The binder covered a surface of the YdhG-like domain-containing protein made up of several strands, their neighboring loops and a helix near the N-terminus. This surface offered aromatic rings, charged side chains and exposed backbone.

Target sequence: MDFATAEQIGAMIEEIVAAAAPSAKGRAMYGGRVFEMEAGNPKTLFAGFFVYDGHASLEFSHGARFEDPAGHLEGKGKHRRHVKLRTAEDVEAKDVAGFMAQAVRLATEPA

Starting minibinder, 74 residues: GPEPFGEDLEEIDRVQIMEFRVSDGLSEAQVRAIAERDSRDRHPDYRFTVEVFLERDPAGRPIYRAVVTFLPIQ

The predicted pose of the binder on its target:
């Protein structure tokens, strides 16, 4: 996907993370941007944003546990799910804010 | 707790794009090295190729675009 669209979607996701988890930290990792509940603790990774040739992917560490009545989540992993984002409008249309709230809630639960 | 960051690179995510602003001060060689390291760290069981292109964003600012192609699992 092109730089401008990826940058726009990334900025929207950063704002959504800041609203849902003001203490969470984003950093460059794995060729994209990852979000930790505790800075520098990879066990607290709860989301990651990655750009591919045809879309961006917002991955959720515990996405298999999410409520997803509209069926927006994709992926076949044991725990990880993602949404594919092709336009800025997809961020609202695929309920990224709703999924991020679930991600943060699960990341703040006791082990 | 959370599972380790992971293993979900199935057949649909085989070409990753990594973008770097030239204004951030990295050379092309440094961009390639980062792309190789990050790809190996994320997907240690995959082979990959890296191509680095110098491009311009819509505002005309120079960027490096690293295109990482992961080779399919046999």
């Amino acid at each position: 996907m092109d730089f401008a669209t990826a940058e726009q979607i990334g900025a929207m996701i950063e704002e959504i993370v800041a609203a849902a988890a003001p203490s969470a930290k984003g950093r460059a990792m794995y060729g994209g941007r990852v979000f930790e509940m505790e800075a520098g603790n990879p066990k607290t990774l709860f989301a990651g944003f990655f750009v591919y040739d045809g879309h961006a992917s917002l991955e959720f560490s515990h996405g298999a546990r999410f409520e997803d009545p509209a069926g927006h989540l994709e992926g076949k992993g044991k725990h990880r799910r993602h949404v594919k984002l092709r336009t800025a409008e997809d961020v609202e249309a695929k309920d990224v804010a709703g999924f991020m709230a679930q991600a943060v809630r699960l990341a703040t639960e006791p082990a | 707790g959370p599972e380790p960051f992971g293993e979900d690179l199935e057949e649909i995510d085989r070409v990753q794009i990594m973008e770097f602003r030239v204004s951030d001060g990295l050379s092309e060689a440094q961009v390639r090295a980062i792309a190789e390291r990050d790809s190996r760290d994320r997907h240690p069981d995959y082979r990959f190729t890296v191509e680095v292109f110098l491009e311009r964003d819509p505002a005309g600012r120079p960027i490096y675009r690293a295109v990482v192609t992961f080779l399919p699992i046999q």

The binder's first strand paired with the backbone of target Val51 and Asp53, its helix lay against target Tyr30, and its N-terminal loop reached target Phe50. All structures and binding outcomes here were computed, not measured. Each mutant was made from, and compared with, the working design, meaning the best binder so far.

## Mutant 1: D13E, E19D, R21E, R42M

Binder Asp13 had hydrogen-bonded to target His55, Glu19 had touched target Phe3, and Arg21 had paired with target Glu7. Binder Arg42 had engaged target Tyr30, Phe50, Tyr52 and Glu59. The mutant was predicted to bind more weakly, and the start remained the working design. No reliable pose emerged, though removing both salt-bridging arginines was a plausible cause.

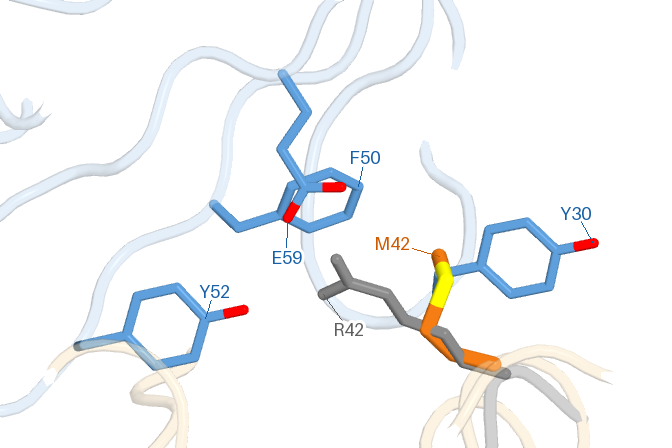
R42M overlaid on the earlier pose, with the old side chain gray, the new one orange, and target Tyr30, Phe50, Tyr52 and Glu59 blue. Only one of the repeated predictions is pictured each time, with dashes for its possible hydrogen bonds; the text goes by what most predictions agree on, which may be fewer bonds.

## Mutant 2: G6S

Gly6, in the binder's N-terminal loop, had only grazed target Arg80. With serine there, predicted binding was much weaker and the pose uncertain. The loop may have needed a backbone shape that glycine adopts more easily.

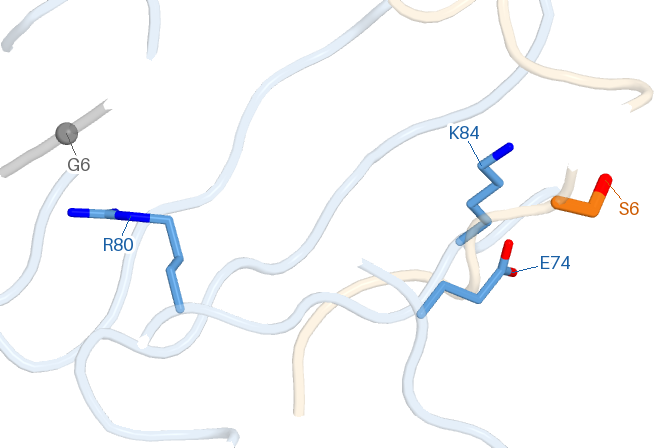
G6S overlaid on the earlier pose, with target Glu74, Arg80 and Lys84.

## Mutant 3: F5W, D8S, D13I, I63Y

Binder Phe5 had nestled among target Tyr30, Val34, Leu45, Phe50 and Arg80, and Asp13 had bonded to target His55. Binder Asp8 had brushed target Gly77 and Arg80, as Ile63 had target Phe3. This combination was predicted to bind far more weakly and could not be placed reliably. Tryptophan may have been too bulky, but its effect was not isolated.

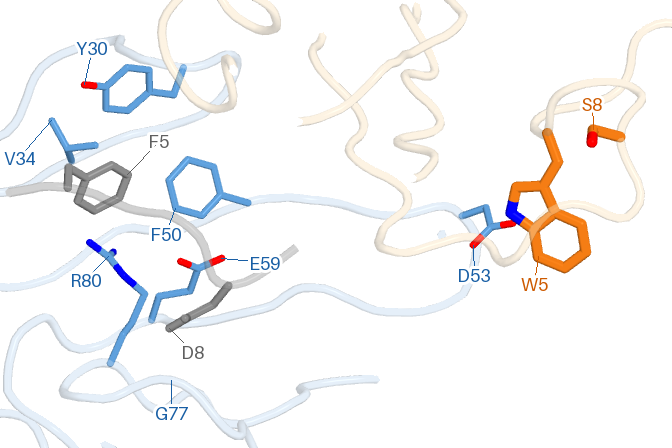
F5W and D8S overlaid on the earlier pose, with target Tyr30, Val34, Phe50 and Arg80.

## Mutant 4: E3Q

The binder's loop residue Glu3 had made slight contact with target His79. Swapping its acid for an amide weakened predicted binding sharply and left no dependable pose. So faint a contact did not explain the loss.

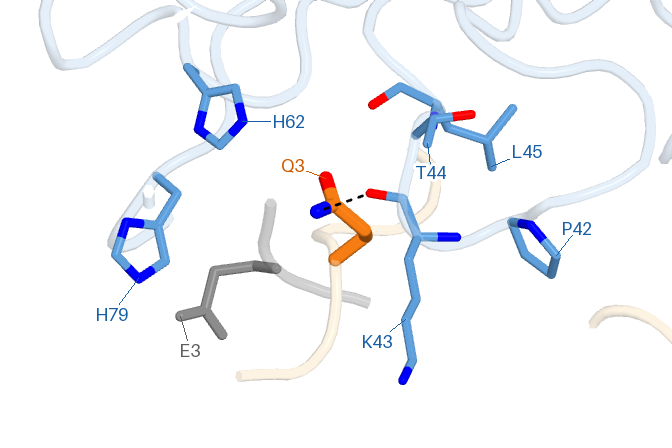
E3Q with target Lys43, Leu45, His62 and His79.

## Mutant 5: D38T

From the binder's helix, Asp38 had rested on target Tyr30 and Gly31 and hydrogen-bonded to the Gly31 backbone. The mutant was predicted to bind more weakly. Threonine kept only the Tyr30 contact, while binder Asp41 lost its packing on that ring. The missing hydrogen bond probably contributed.

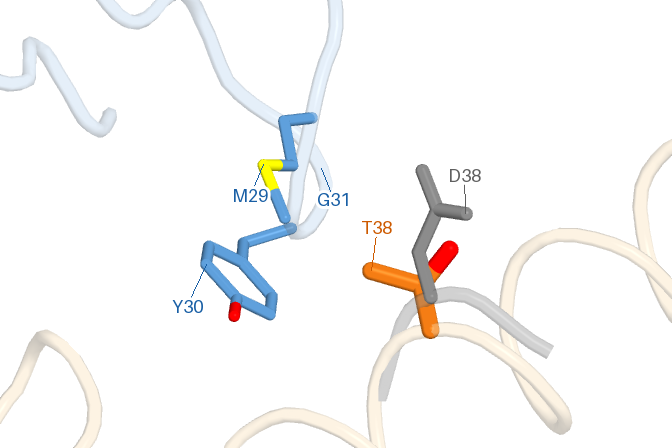
D38T with target Met29, Tyr30 and Gly31.

## Mutant 6: F5V, D8M, E19M, R42D

Binder Phe5 and Arg42 had shared target Tyr30 and Phe50, while Asp8 had skimmed target Arg80 and Glu19 had met target Phe3. Much weaker binding was predicted, with no trustworthy pose. Valine may have underfilled the hydrophobic patch, and aspartate may have repelled target Glu59, the arginine's former partner.

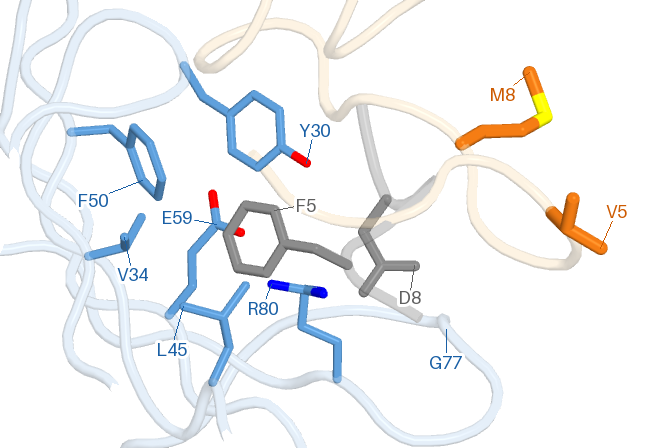
F5V and D8M overlaid on the earlier pose, with target Tyr30, Val34, Phe50 and Arg80.

## Mutant 7: D38L

Leucine replaced binder Asp38, which had bonded to the backbone of target Gly31. This mutant was predicted to bind far more weakly. Its pose was unresolved, but leucine's side chain cannot accept a hydrogen bond, and its bulk may have crowded the target loop.

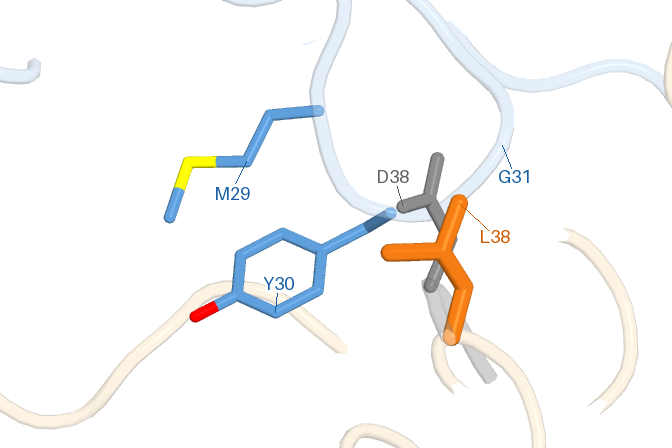
D38L with target Met29, Tyr30 and Gly31.

## Mutant 8: R42K

Arg42, on the binder's helix, had lain against target Tyr30 and Phe50, hydrogen-bonded to Tyr52 and formed a salt bridge with Glu59. Lysine made predicted binding much weaker and the placement unreliable. Charge alone seemed insufficient, perhaps because arginine's flat guanidinium group can pack against rings while donating hydrogen bonds in several directions.

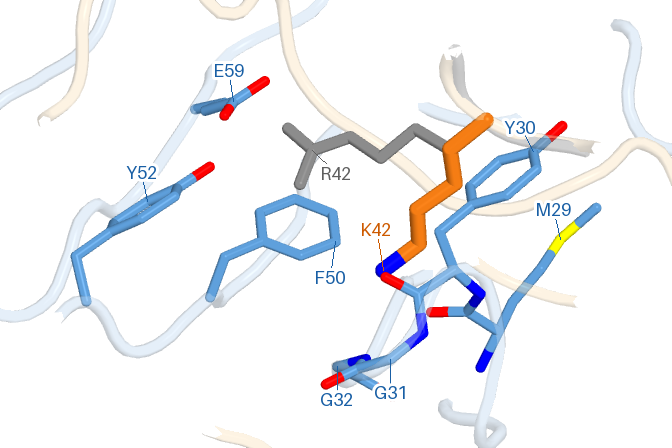
R42K overlaid on the earlier pose, with target Tyr30, Phe50, Tyr52 and Glu59.

## Mutant 9: D8H, I12Q, M18H, R21N

Binder Asp8 had lightly touched target Gly77 and Arg80, as Ile12 had target His55 and His82. On the binder's first strand, Met18 had covered target Gly31 and Arg21 had paired with target Glu7. The prediction was for weaker binding, without a clear pose. Losing the salt bridge was one possible reason.

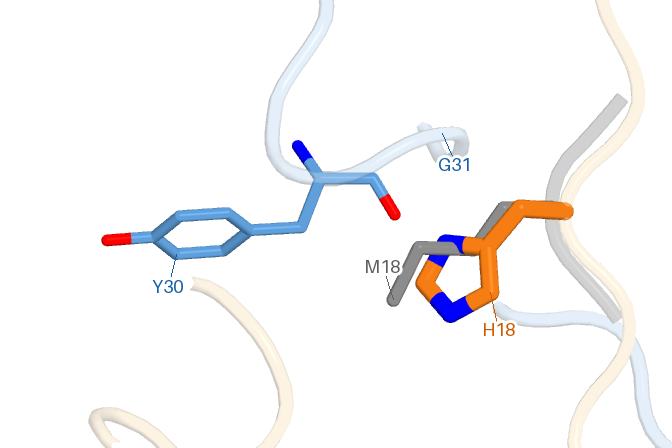
M18H with target Tyr30 and Gly31.

## Mutant 10: D8F

Binder Asp8 had sat at the fringe of the interface, by target Gly77 and Arg80. With phenylalanine, the binder was predicted to bind much more weakly and had no convincing pose. The sparse contacts gave little explanation, though an acid may have better suited the nearby arginine.

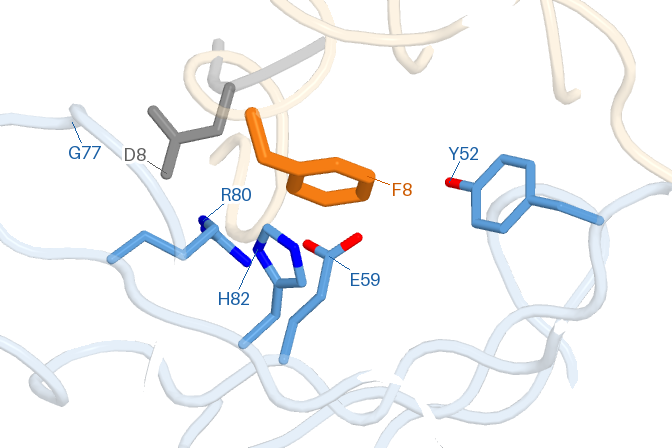
D8F overlaid on the earlier pose, with target Gly77, Arg80 and His82.

## Mutant 11: E19F

Glu19, on the binder's first strand, had leaned on target Phe3. The mutant was predicted to bind far more tightly and became the working design. The new ring packed against target Asp2, Phe3 and Ala6. It probably covered the nonpolar side of the target helix better, while removing a negative charge near Asp2.

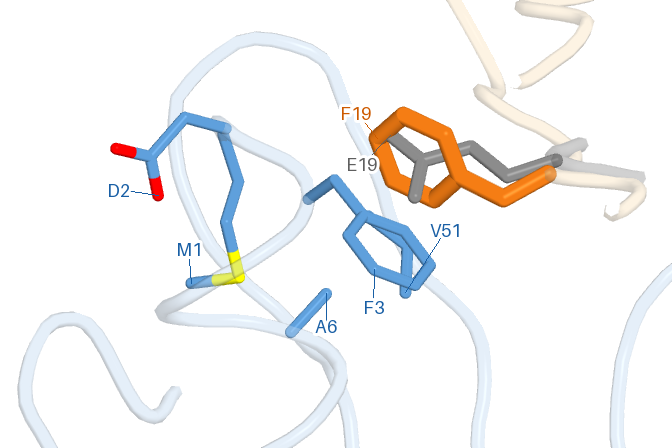
E19F with target Asp2, Phe3, Ala6 and Val51.

## Mutant 12: I12D

In the new working design, the binder's loop residue Ile12 lay against target Tyr52. Aspartate tightened predicted binding, and the swap was kept. Asp12 touched target His55 and formed a salt bridge with target Lys84. Binder Glu10 also paired with that lysine, although it came near the like-charged target Glu74. The attractions apparently outweighed that repulsion.

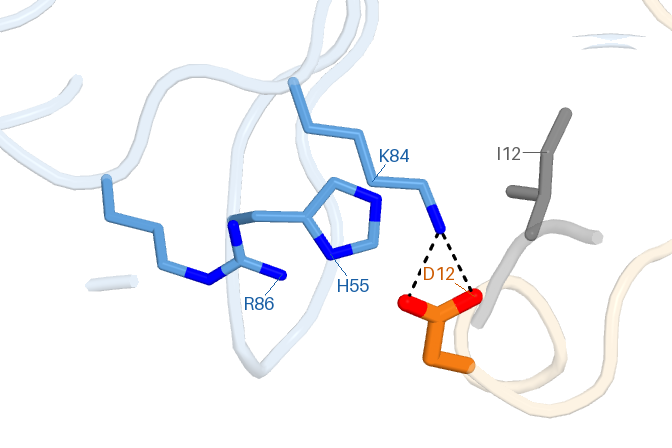
I12D, with the old binder overlaid on the new pose, beside target His55, Lys84 and Arg86.

## Mutant 13: F5N, R21M, D41L, D57N

Binder Phe5 had filled the patch around target Val34, Leu45 and Phe50, and Asp41 had touched target Tyr30. Binder Arg21 and Asp57 had met target Phe3, with Arg21 also bridging to Glu7. Predicted binding was far weaker, and the mutant was dropped.

The pose shifted. Asn5 touched target Tyr30 and bonded to Glu59 and Arg80 but left the hydrophobic patch. Leu41 stayed on target Tyr30, whereas Met21 and Asn57 made no lasting contacts. Lost packing and lost salt bridges probably both mattered.

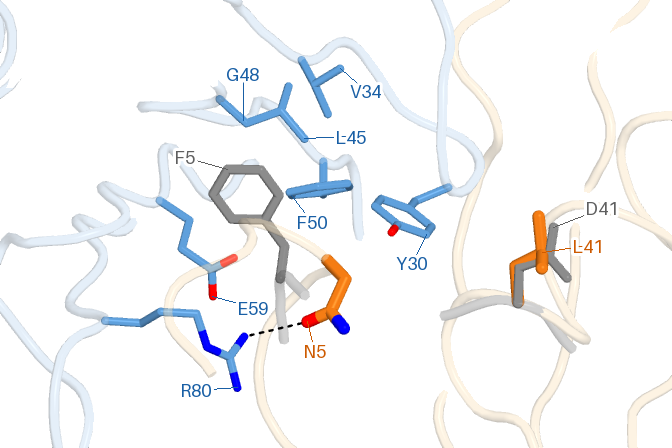
F5N and D41L with target Tyr30, Val34, Leu45, Phe50 and Arg80.

## Mutant 14: E3P, E7G, F53T, L71E

In the binder's loop, Glu3 had grazed target His79 and Arg80, and Glu7 had rested on Arg80. Binder strand residues Phe53 and Leu71 had made no consistent target contact. This mutant was predicted to bind more tightly, so all four swaps were carried forward.

Pro3 merely brushed target Tyr30, as Gly7 did target Arg80, and Thr53 and Glu71 stayed off the interface. However, binder Pro4 now packed against target Leu45, and Phe5 and Gly6 made backbone hydrogen bonds to target Arg80, while some contacts with target Tyr30 and Gly31 were lost. Proline and glycine may have reshaped the loop, but no single swap could be credited.

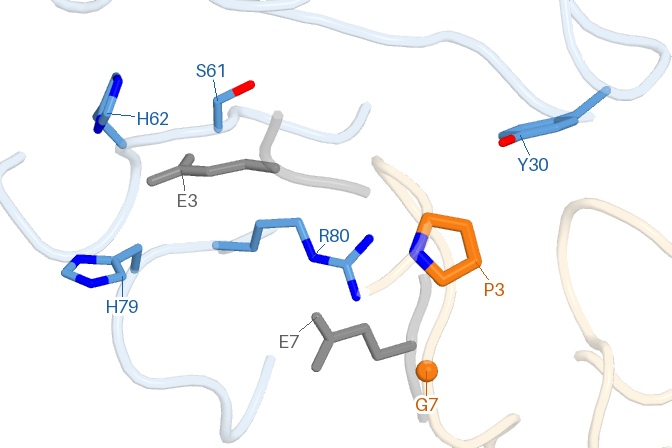
E7G and E3P with target Tyr30, His79 and Arg80.

## Mutant 15: P3V, V15N, I17M, D38I

Binder Val15 and Ile17 had paired with the backbone of target Asp53 and Val51. Binder Pro3 had skimmed target Tyr30, and Asp38 had bonded to the backbone of target Tyr30 and Gly31. Weaker binding was predicted, leaving the working design unchanged.

The strand pairing survived, and Val3 grazed target Arg80. Ile38 packed against the target loop without aspartate's hydrogen bonds, a likely cost. Binder Phe5 also lost its bond to target Arg80, and Phe19 its contacts with target Asp2 and Ala6.

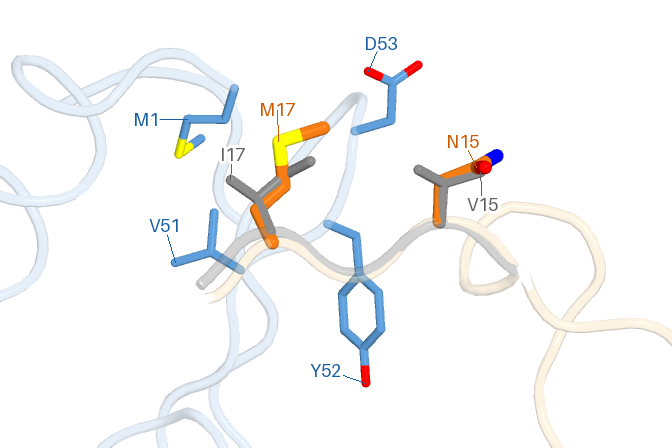
I17M and V15N with target Val51, Tyr52 and Asp53.

## Mutant 16: M18Q, D38F, D41M, R42L

Binder Met18 had covered target Gly31, and Asp41 had just reached target Tyr30. Binder Asp38 had bonded to that loop's backbone, while Arg42 had engaged target Tyr30, Phe50 and Tyr52. The mutant was predicted to bind much more weakly and was set aside.

Gln18 still touched target Gly31, and Phe38 and Met41 extended to target Met29, but Leu42 retained only target Tyr30. Added hydrophobic contact seemingly could not replace the helix's hydrogen bonds.

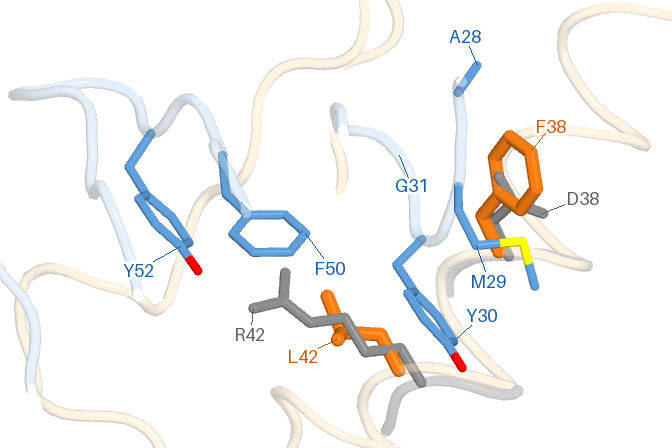
D38F and R42L with target Met29, Tyr30, Gly31, Phe50 and Tyr52.

## Mutant 17: R65F

Arg65, on the binder's third strand, had made glancing contact with target Met1 and Asp2. The swap weakened predicted binding and was not kept. Phe65 reached target Phe3, but other contacts rearranged: binder Phe19 traded target Asp2 for Val51, Ile17 lost its packing on target Val51, and Phe5 lost its bond to target Arg80. The added ring may have disturbed an already occupied site.

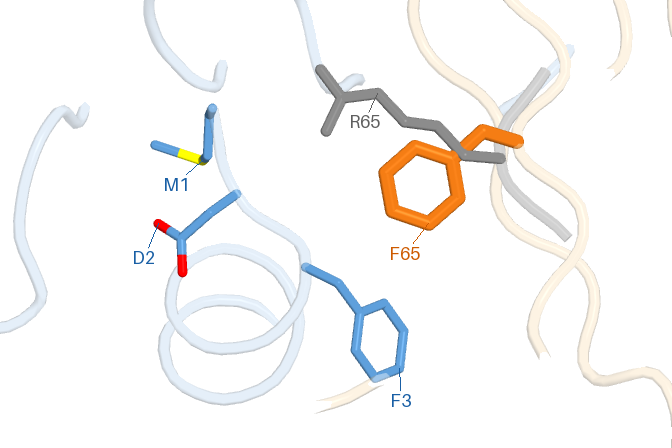
R65F with target Met1, Asp2 and Phe3.

## The resulting design

Mutant 14 was the best overall and was predicted to bind far more tightly than the start. It carried E3P, E7G, I12D, E19F, F53T and L71E.

Final sequence: GPPPFGGDLEEDDRVQIMFFRVSDGLSEAQVRAIAERDSRDRHPDYRFTVEVTLERDPAGRPIYRAVVTFEPIQ

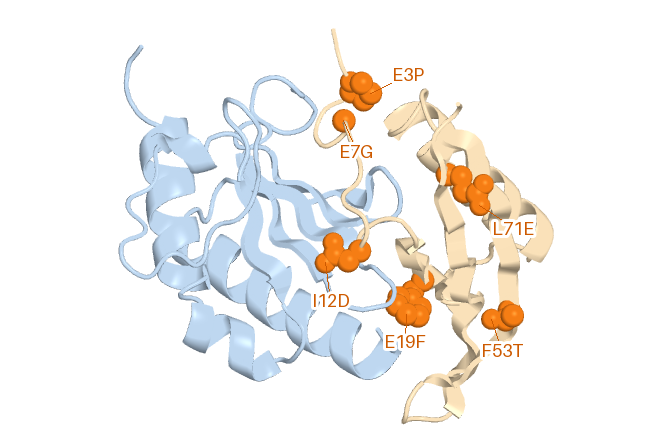
The final complex, with the target pale blue, the binder pale orange and side chains that differ from the start as orange spheres.

The predictions favored phenylalanine at binder position 19, against the target helix, and at position 5, in the patch around target Val34, Leu45 and Phe50, although position 5 was never changed alone. Binder positions 15 and 17 supplied backbone pairing. Favored charges were an acid at binder position 12 for target Lys84 and, less certainly, arginine at 21 for target Glu7. On the binder's helix, the preferred residues were Asp38, bonding to the backbone of target Tyr30 and Gly31, and Arg42, among the target's aromatic rings.

The predictions disfavored trading those helix residues for hydrophobic ones, and even replacing binder Arg42 with lysine. They also argued against phenylalanine at the binder's peripheral positions 8 and 65, and for keeping glycine at position 6, where the binder's backbone met target Arg80.